A tyrosine on a helix of the target, flanked by a leucine and a glutamine, marked the binding site on this DUF4468 domain-containing protein from Acinetobacter. The starting design was a 63-residue helical minibinder. All structures and outcomes here were computed, and none was checked by experiment.

Target sequence: MKKIILGCLISLTVSSAFAERFHAEDYSKVLENLSGDKAQIFEKSKQWVAQNFNSSKDVLQYENKDQGRLIVKGTTSPKCDSQVGKLECYGYSQAHIGFTLTIDIQDHRARLLFQNMNYALHNNVPLDDPITDRLVKNRFNDVIDSFQAQESGVSDKW

Starting binder: MNIEEMSTEERIEYFKKSFRKEFKELLEEVLKNEKLFKKFKKLFKPYIPPDISPKEFVKRLLQ

Backbone model:
């Protein structure tokens, strides 16, 4: 009797354990039809990094003009959407989410890749909450829009 | 800075700086409403200093 009941419980526990682990996936966007060649876009991208990643917590980790690559460590806060109430928004927006942004540049195009999302205030523990993940990716969309706006318009006026 | 390395007073000052006026009224309702208080405890668990109660934490934020 008791041994049979234990077997059923073990099966249910295994299923629950797998359902409880969230892992934040990489987030990326390829921007097409940017103004300028690789070298021109690279210089605008360095300017954009300097203007938008200027906190003491932000670090330009790598730059290679010939390769067309920039790597930046940054921190941001989640951006609330209509799915969270006021108290929830206050709670989630207190998080400081660290990430690594890789910008890969070619003639007239670039890819922004966000990786390694973590809780900067808690020893860089990996991001493990699906709501926080959604809200920080809302913020990443604003970051991507800012990059695109600067790259598409500003260089044509030089 | 790691939040776990902050003193209780440092945490309270840190969160008061991020506190917006519209959330003051919400925090006051947290003290009056058991459902909101349970939600607050869950949401703010990573930030509440271990040496004071969640209720005391809210009261200190409102000061």
């Amino acid at each position: 009797m008791k041994k049979i009941i234990l077997g059923c419980l073990i099966s249910l526990t295994v299923s629950s354990a797998f359902a409880e682990r969230f892992h934040a996936e990489d987030y990326s966007k390829v921007l097409e039809n940017l103004s300028g060649d690789k070298a021109q876009i690279f210089e605008k991208s360095k300017q954009w990094v300097a203007q938008n990643f200027n906190s003491s917590k932000d670090v330009l980790q790598y730059e290679n003009k010939d390769q067309g690559r920039l790597i930046v460590k940054g921190t941001t806060s989640p951006k609330c959407d209509s799915q969270v109430g006021k108290l929830e928004c206050y709670g989630y927006s207190q998080a400081h989410i660290g990430f690594t942004l890789t910008i890969d540049i070619q003639d007239h195009r670039a890819r922004l890749l966000f990786q390694n999302m973590n809780y900067a205030l808690h020893n860089n523990v990996p991001l493990d909450d699906p709501i926080t993940d959604r809200l920080v990716k809302n913020r990443f969309n604003d970051v991507i829009d800012s990059f695109q706006a600067q790259e598409s318009g500003v260089s044509d006026k030089w | 800075m790691n939040i776990e390395e902050m003193s209780t007073e440092e945490r309270i000052e840190y969160f008061k700086k991020s506190f917006r006026k519209e959330f003051k009224e919400l925090l006051e309702e947290v003290l009056k409403n058991e459902k909101l208080f349970k939600k607050f405890k869950k949401l703010f668990k990573p930030y509440i200093p271990p040496d004071i109660s969640p209720k005391e934490f809210v009261k200190r934020l409102l000061q």

The site comprised a helical stretch of the target from K86 to Q94, and loop residues A95, H96 and Y119 to N123. Every substitution was made in the binder, and each candidate was compared with the reference, the best design up to that point.

## Candidate 1

With N2→H, Y14→L and Y47→N, predicted binding deteriorated. In the reference, N2 in the opening loop hydrogen-bonded to target N123, Y14 in helix 1 hydrogen-bonded to target H96, and Y47 in helix 3 lay against target Q94. The candidate could not be placed reliably, and no single substitution could be blamed.

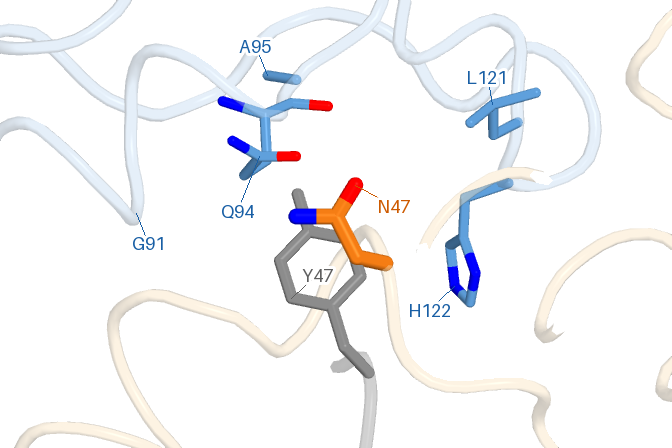
Y47→N near target Q94, A95 and H122, with the old side chain gray, the new one orange and target residues blue. In every panel, a dashed line is a polar contact in that particular model; only those that persist from model to model count as bonds in the text.

## Candidate 2

In silico, F23→A left affinity about the same. This helix 2 position touched target Y90 as either phenylalanine or alanine, suggesting that the ring contributed little on balance. The reference stayed.

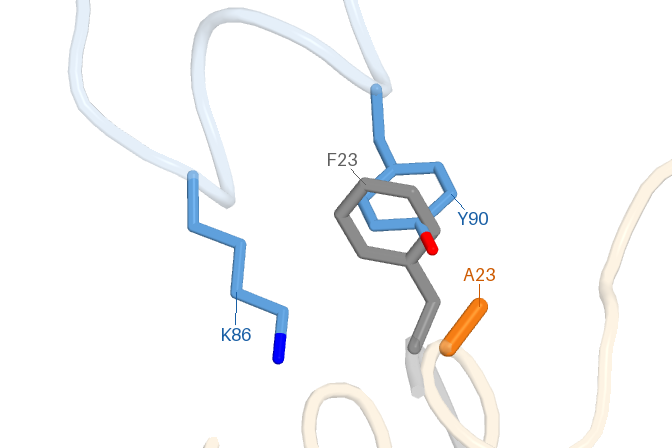
F23→A beside target K86 and Y90.

## Candidate 3

The S18→M variant had lower predicted affinity than the reference. The helix 1 serine had only grazed target Q94, and with methionine no dependable binding arrangement emerged. A long side chain may have been hard to accommodate there.

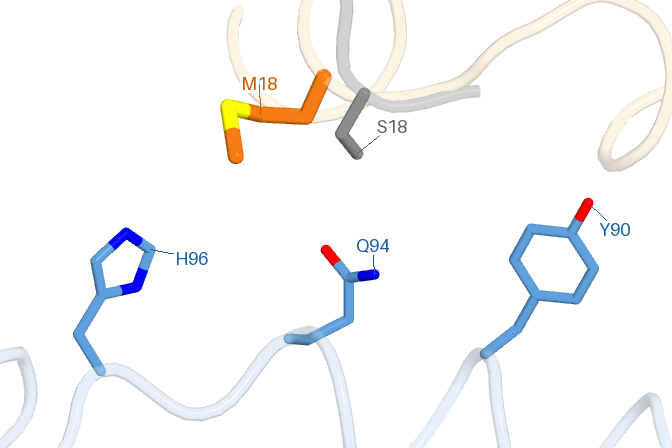
S18→M near target Y90, Q94 and H96.

## Candidate 4

F23→Q brought a large gain in predicted affinity and became the reference. Glutamine kept the contact with target Y90, while binder L27 newly reached that ring and binder L26 lost target L87. Since alanine had been neutral, removing the phenyl ring could not alone explain the gain. A flexible, polar side chain may have let helix 2 settle better against the tyrosine.

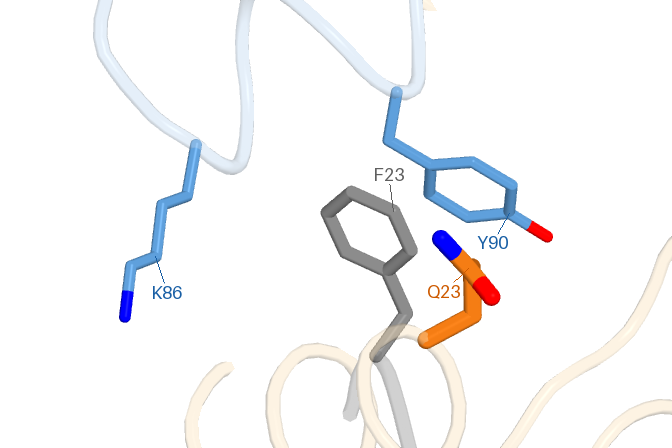
F23→Q beside target K86 and Y90.

## Candidate 5

With M6→L, F19→V and Y47→F, modelled binding improved, and all were carried forward. Loop position 6 had no stable target contact before or after, and loop position 19 still only brushed target Y90. Y47 had by then touched target Q94 and H122 and hydrogen-bonded to the A95 backbone; phenylalanine, lacking the hydroxyl, kept only Q94.

Elsewhere, binder S18 gained a hydrogen bond to target Q94, binder L26 reached target Y90, and binder N2 lost its hydrogen bond to target N123. This mixed exchange did not reveal which substitution helped.

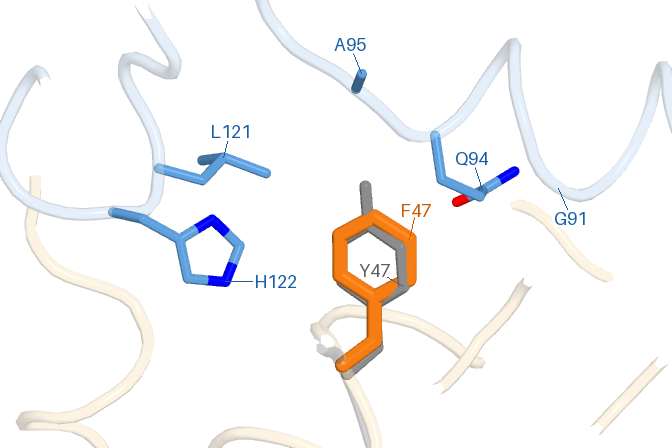
Y47→F near target Q94, A95 and H122.

## Candidate 6

In silico, F40→Y lowered affinity sharply. The helix 3 ring still met target L87, but binder L36 lost that leucine, and binder F15 and S18 both lost target Q94. The added hydroxyl probably suited this nonpolar patch poorly and disturbed the surrounding fit.

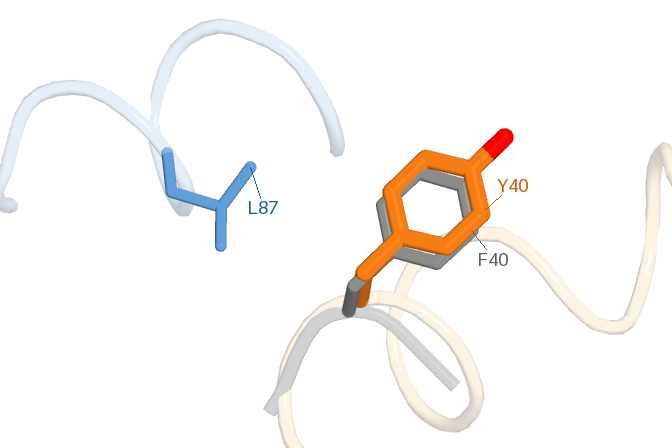
F40→Y against target L87.

## Candidate 7

The variant carrying L43→F and L61→F had far lower predicted affinity. L43 in helix 3 had nestled against target L87, E88 and Y92, whereas L61 in helix 4 had scarcely reached target Y90. The resulting complex was too uncertain to interpret. Crowding at position 43 was plausible, but was not separated from the other change.

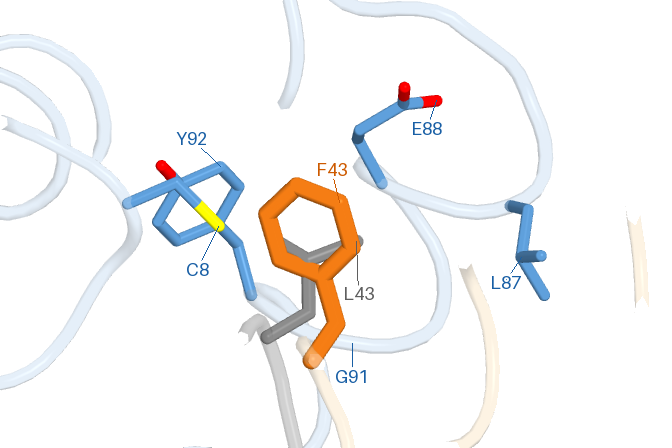
L43→F among target L87, E88, G91 and Y92.

## Candidate 8

After F15→M, F44→I and L61→F, much of the predicted affinity was lost, and no credible placement remained. F15 in helix 1 had contacted target Q94, F44 in helix 3 had covered target Y90, G91 and Q94, and L61 had been peripheral. Glycine leaves a helix surface open to a flat ring, which branched isoleucine may have covered poorly.

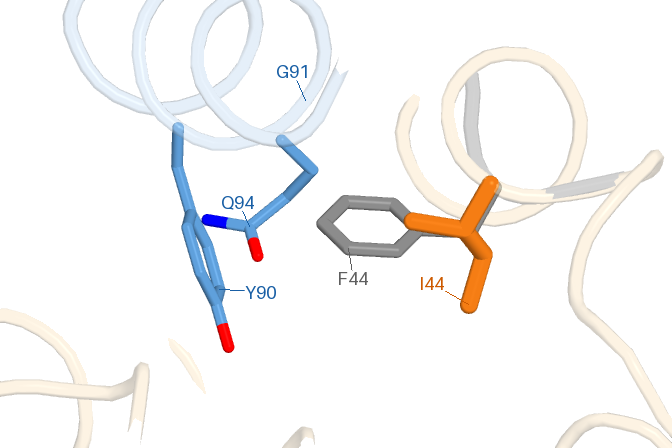
F44→I laid onto the reference pose, with target Y90, G91 and Q94.

## Candidate 9

With I3→M and P46→M, computed binding strengthened, giving a new reference. In the opening loop, M3 preserved the backbone-to-backbone hydrogen bond with target L121 and the contacts with L121 and H122. In helix 3, P46 had only skimmed target H122, but methionine rested against both Y119 and H122.

Binder S18 also switched its hydrogen bond from target Q94 to Y90, and binder L26 moved from target Y90 back to L87. Methionine's reach toward the loop's aromatic rings offered a likely explanation, although neither substitution was tried alone.

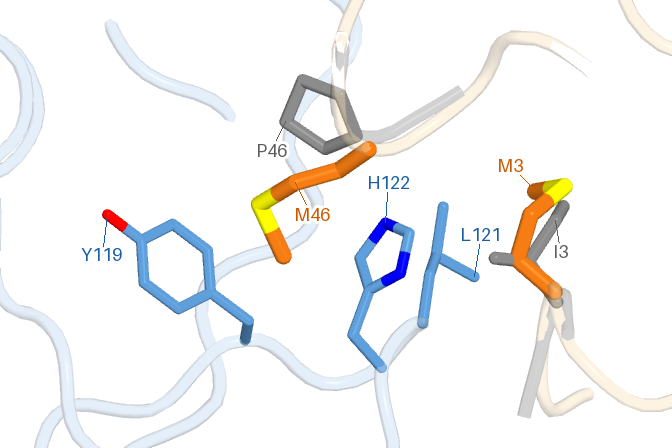
I3→M and P46→M beside target Y119, L121 and H122.

## Candidate 10

In silico, F15→D, L43→Q and F47→H greatly reduced affinity, leaving the binder's position unresolved. F15 had met target Q94, L43 had met target L87, E88 and Y92, and F47 now spanned target Q94 and H122. Making these nonpolar contacts polar or charged probably raised the cost of shedding water at the interface.

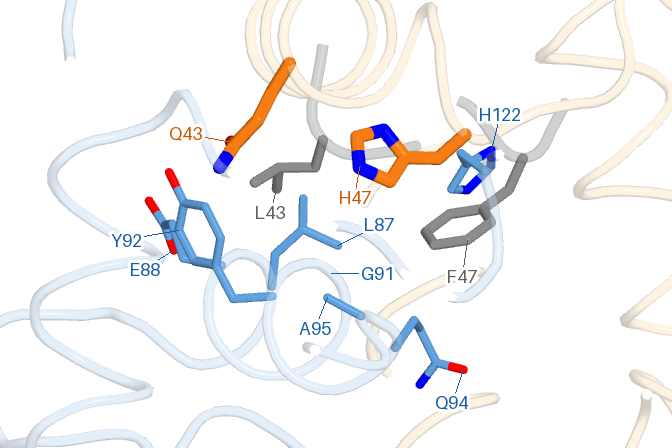
F47→H and L43→Q laid onto the reference pose, with target L87, Y92, Q94 and H122.

## Candidate 11

The variant with M1→I, F44→A and M46→Q fell far below the reference in predicted affinity. The terminal M1 had touched target L121, F44 had spanned target Y90, G91 and Q94, and M46 had reached target Y119 and H122. No trustworthy complex was obtained, perhaps because helix 3 gave up so much nonpolar surface.

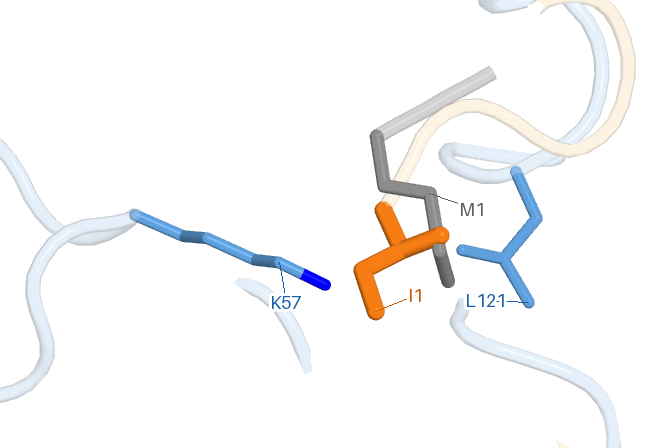
M1→I laid onto the reference pose, with target K57 and L121.

## Candidate 12

E22→D, L26→N and L27→F, all in helix 2, caused a large loss of predicted affinity. E22 had been at the fringe of target K86, L26 had leaned on target K86 and L87, and L27 on target Y90. The new contacts could not be established. Aspartate and asparagine favor helices less than the residues they replaced, so the helix itself may have suffered.

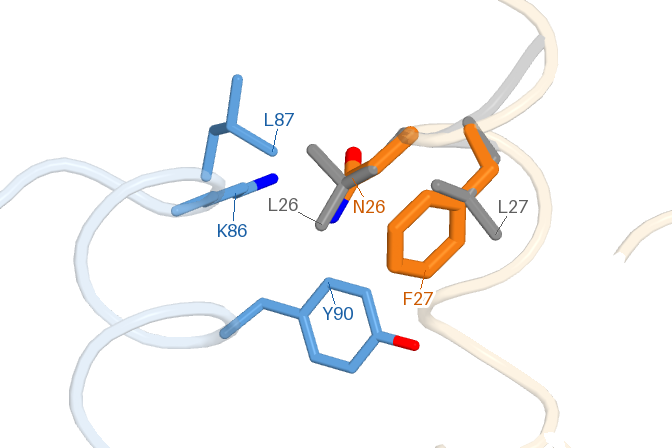
L26→N and L27→F laid onto the reference pose, with target K86, L87 and Y90.

## Candidate 13

For L43→Y, modelled binding weakened. Tyrosine retained target E88 and Y92 but lost L87. Binder L26 also lost target L87, and binder K39 no longer lay against target L87 and E88. The larger ring seemed to push these surfaces apart, consistent with the earlier candidate containing F43.

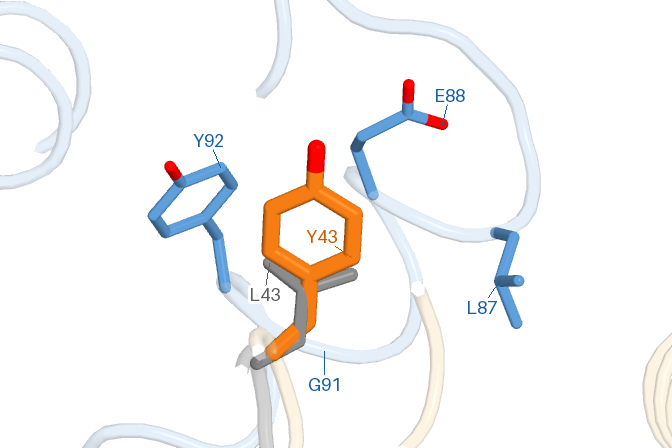
L43→Y among target L87, E88, G91 and Y92.

## Candidate 14

In silico, F15→W, K39→E and L43→M cut affinity severely, with no convincing arrangement on the target. K39 in helix 3 had touched target L87 and formed a salt bridge with E88, which glutamate would be expected to repel. F15, beside target Q94, and L43, beside target L87, E88 and Y92, changed shape too, so charge reversal was only one possible cause.

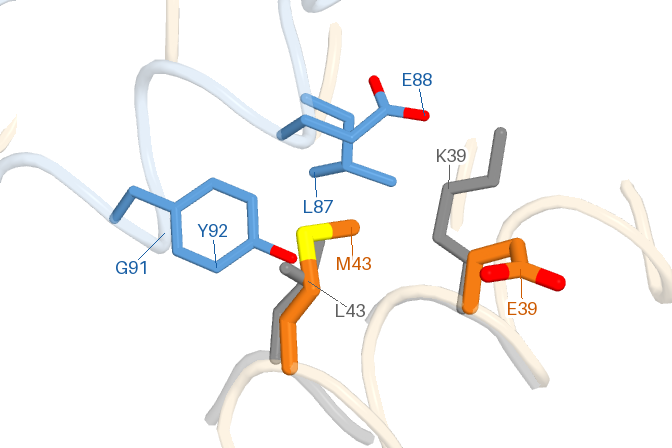
L43→M and K39→E laid onto the reference pose, with target L87, E88 and Y92.

## Candidate 15

Predicted affinity for the variant with E4→D, F44→L and F47→M was far lower, and its placement was uncertain. Loop residue E4 had made only glancing contact with target L121, whereas F44 and F47 had together covered target Y90, G91, Q94 and H122. The replacements for those rings were still hydrophobic, hinting that aromatic shape mattered.

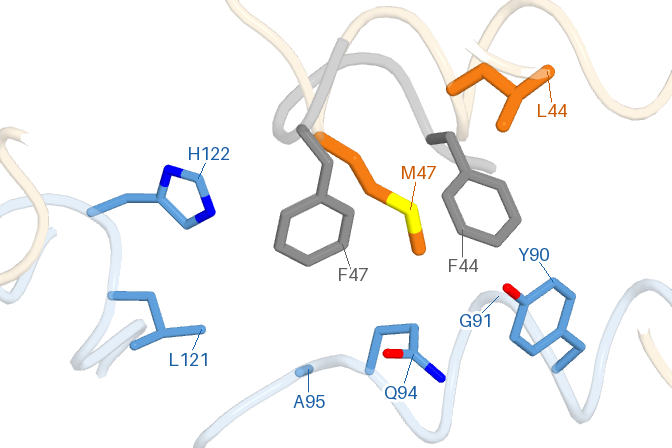
F47→M and F44→L laid onto the reference pose, with target Y90, G91, Q94 and H122.

## Candidate 16

With S18→R, K39→L and K42→R, predicted affinity dropped steeply, and no reliable complex formed. S18 had hydrogen-bonded to target Y90 and K39 had paired with target E88, while K42 in helix 3 had no lasting target contact. Leucine could not supply the salt bridge, and arginine at 18, like methionine earlier, may have been too long.

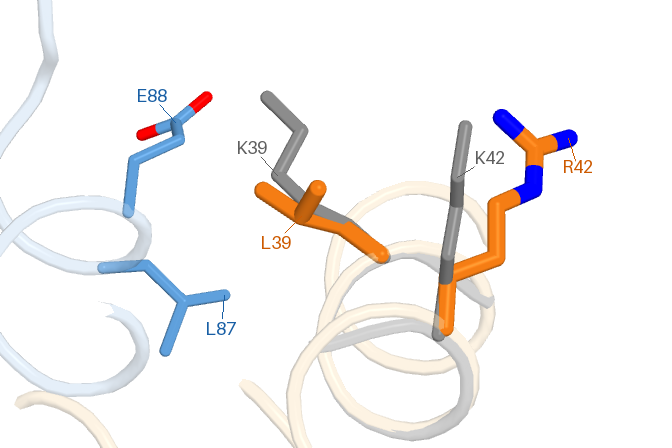
K39→L and K42→R laid onto the reference pose, with target L87 and E88.

## What the predictions favored

Candidate 9 was the best design, carrying I3→M, M6→L, F19→V, F23→Q, P46→M and Y47→F. Its interface was modelled with confidence, and its predicted binding far exceeded that of the start.

Final binder: MNMEELSTEERIEYFKKSVRKEQKELLEEVLKNEKLFKKFKKLFKMFIPPDISPKEFVKRLLQ

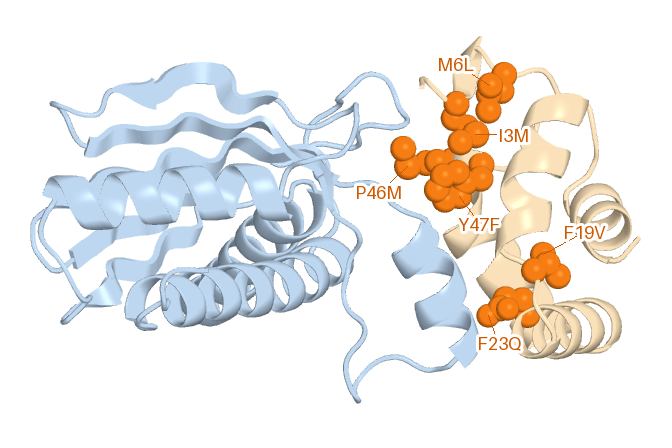
The whole final complex, with the target pale blue, the binder pale orange and side chains that differ from the start as orange spheres.

The predictions favored a nonpolar surround for target L87, supplied by binder L26, V30, L36, F40 and L43, with binder K39 providing a positive charge for target E88. Target Y90 was best served by glutamine at binder position 23, alongside L27 and a small hydrogen-bonding S18.

Binder F15, F44 and F47 covered target Q94, with F44 also lying over G91, and binder Y14 hydrogen-bonded to target H96. At the target loop, the favored design held L121 through the backbone of binder M3 and reached Y119 and H122 with M46.

The clearest things to avoid, each predicted to weaken binding on its own, were tyrosine at binder position 40 or 43 and methionine at 18. Combined substitutions argued more tentatively against losing the charge at 39, removing the rings at 44 and 47, or making the nonpolar contacts at 15, 26 and 43 polar.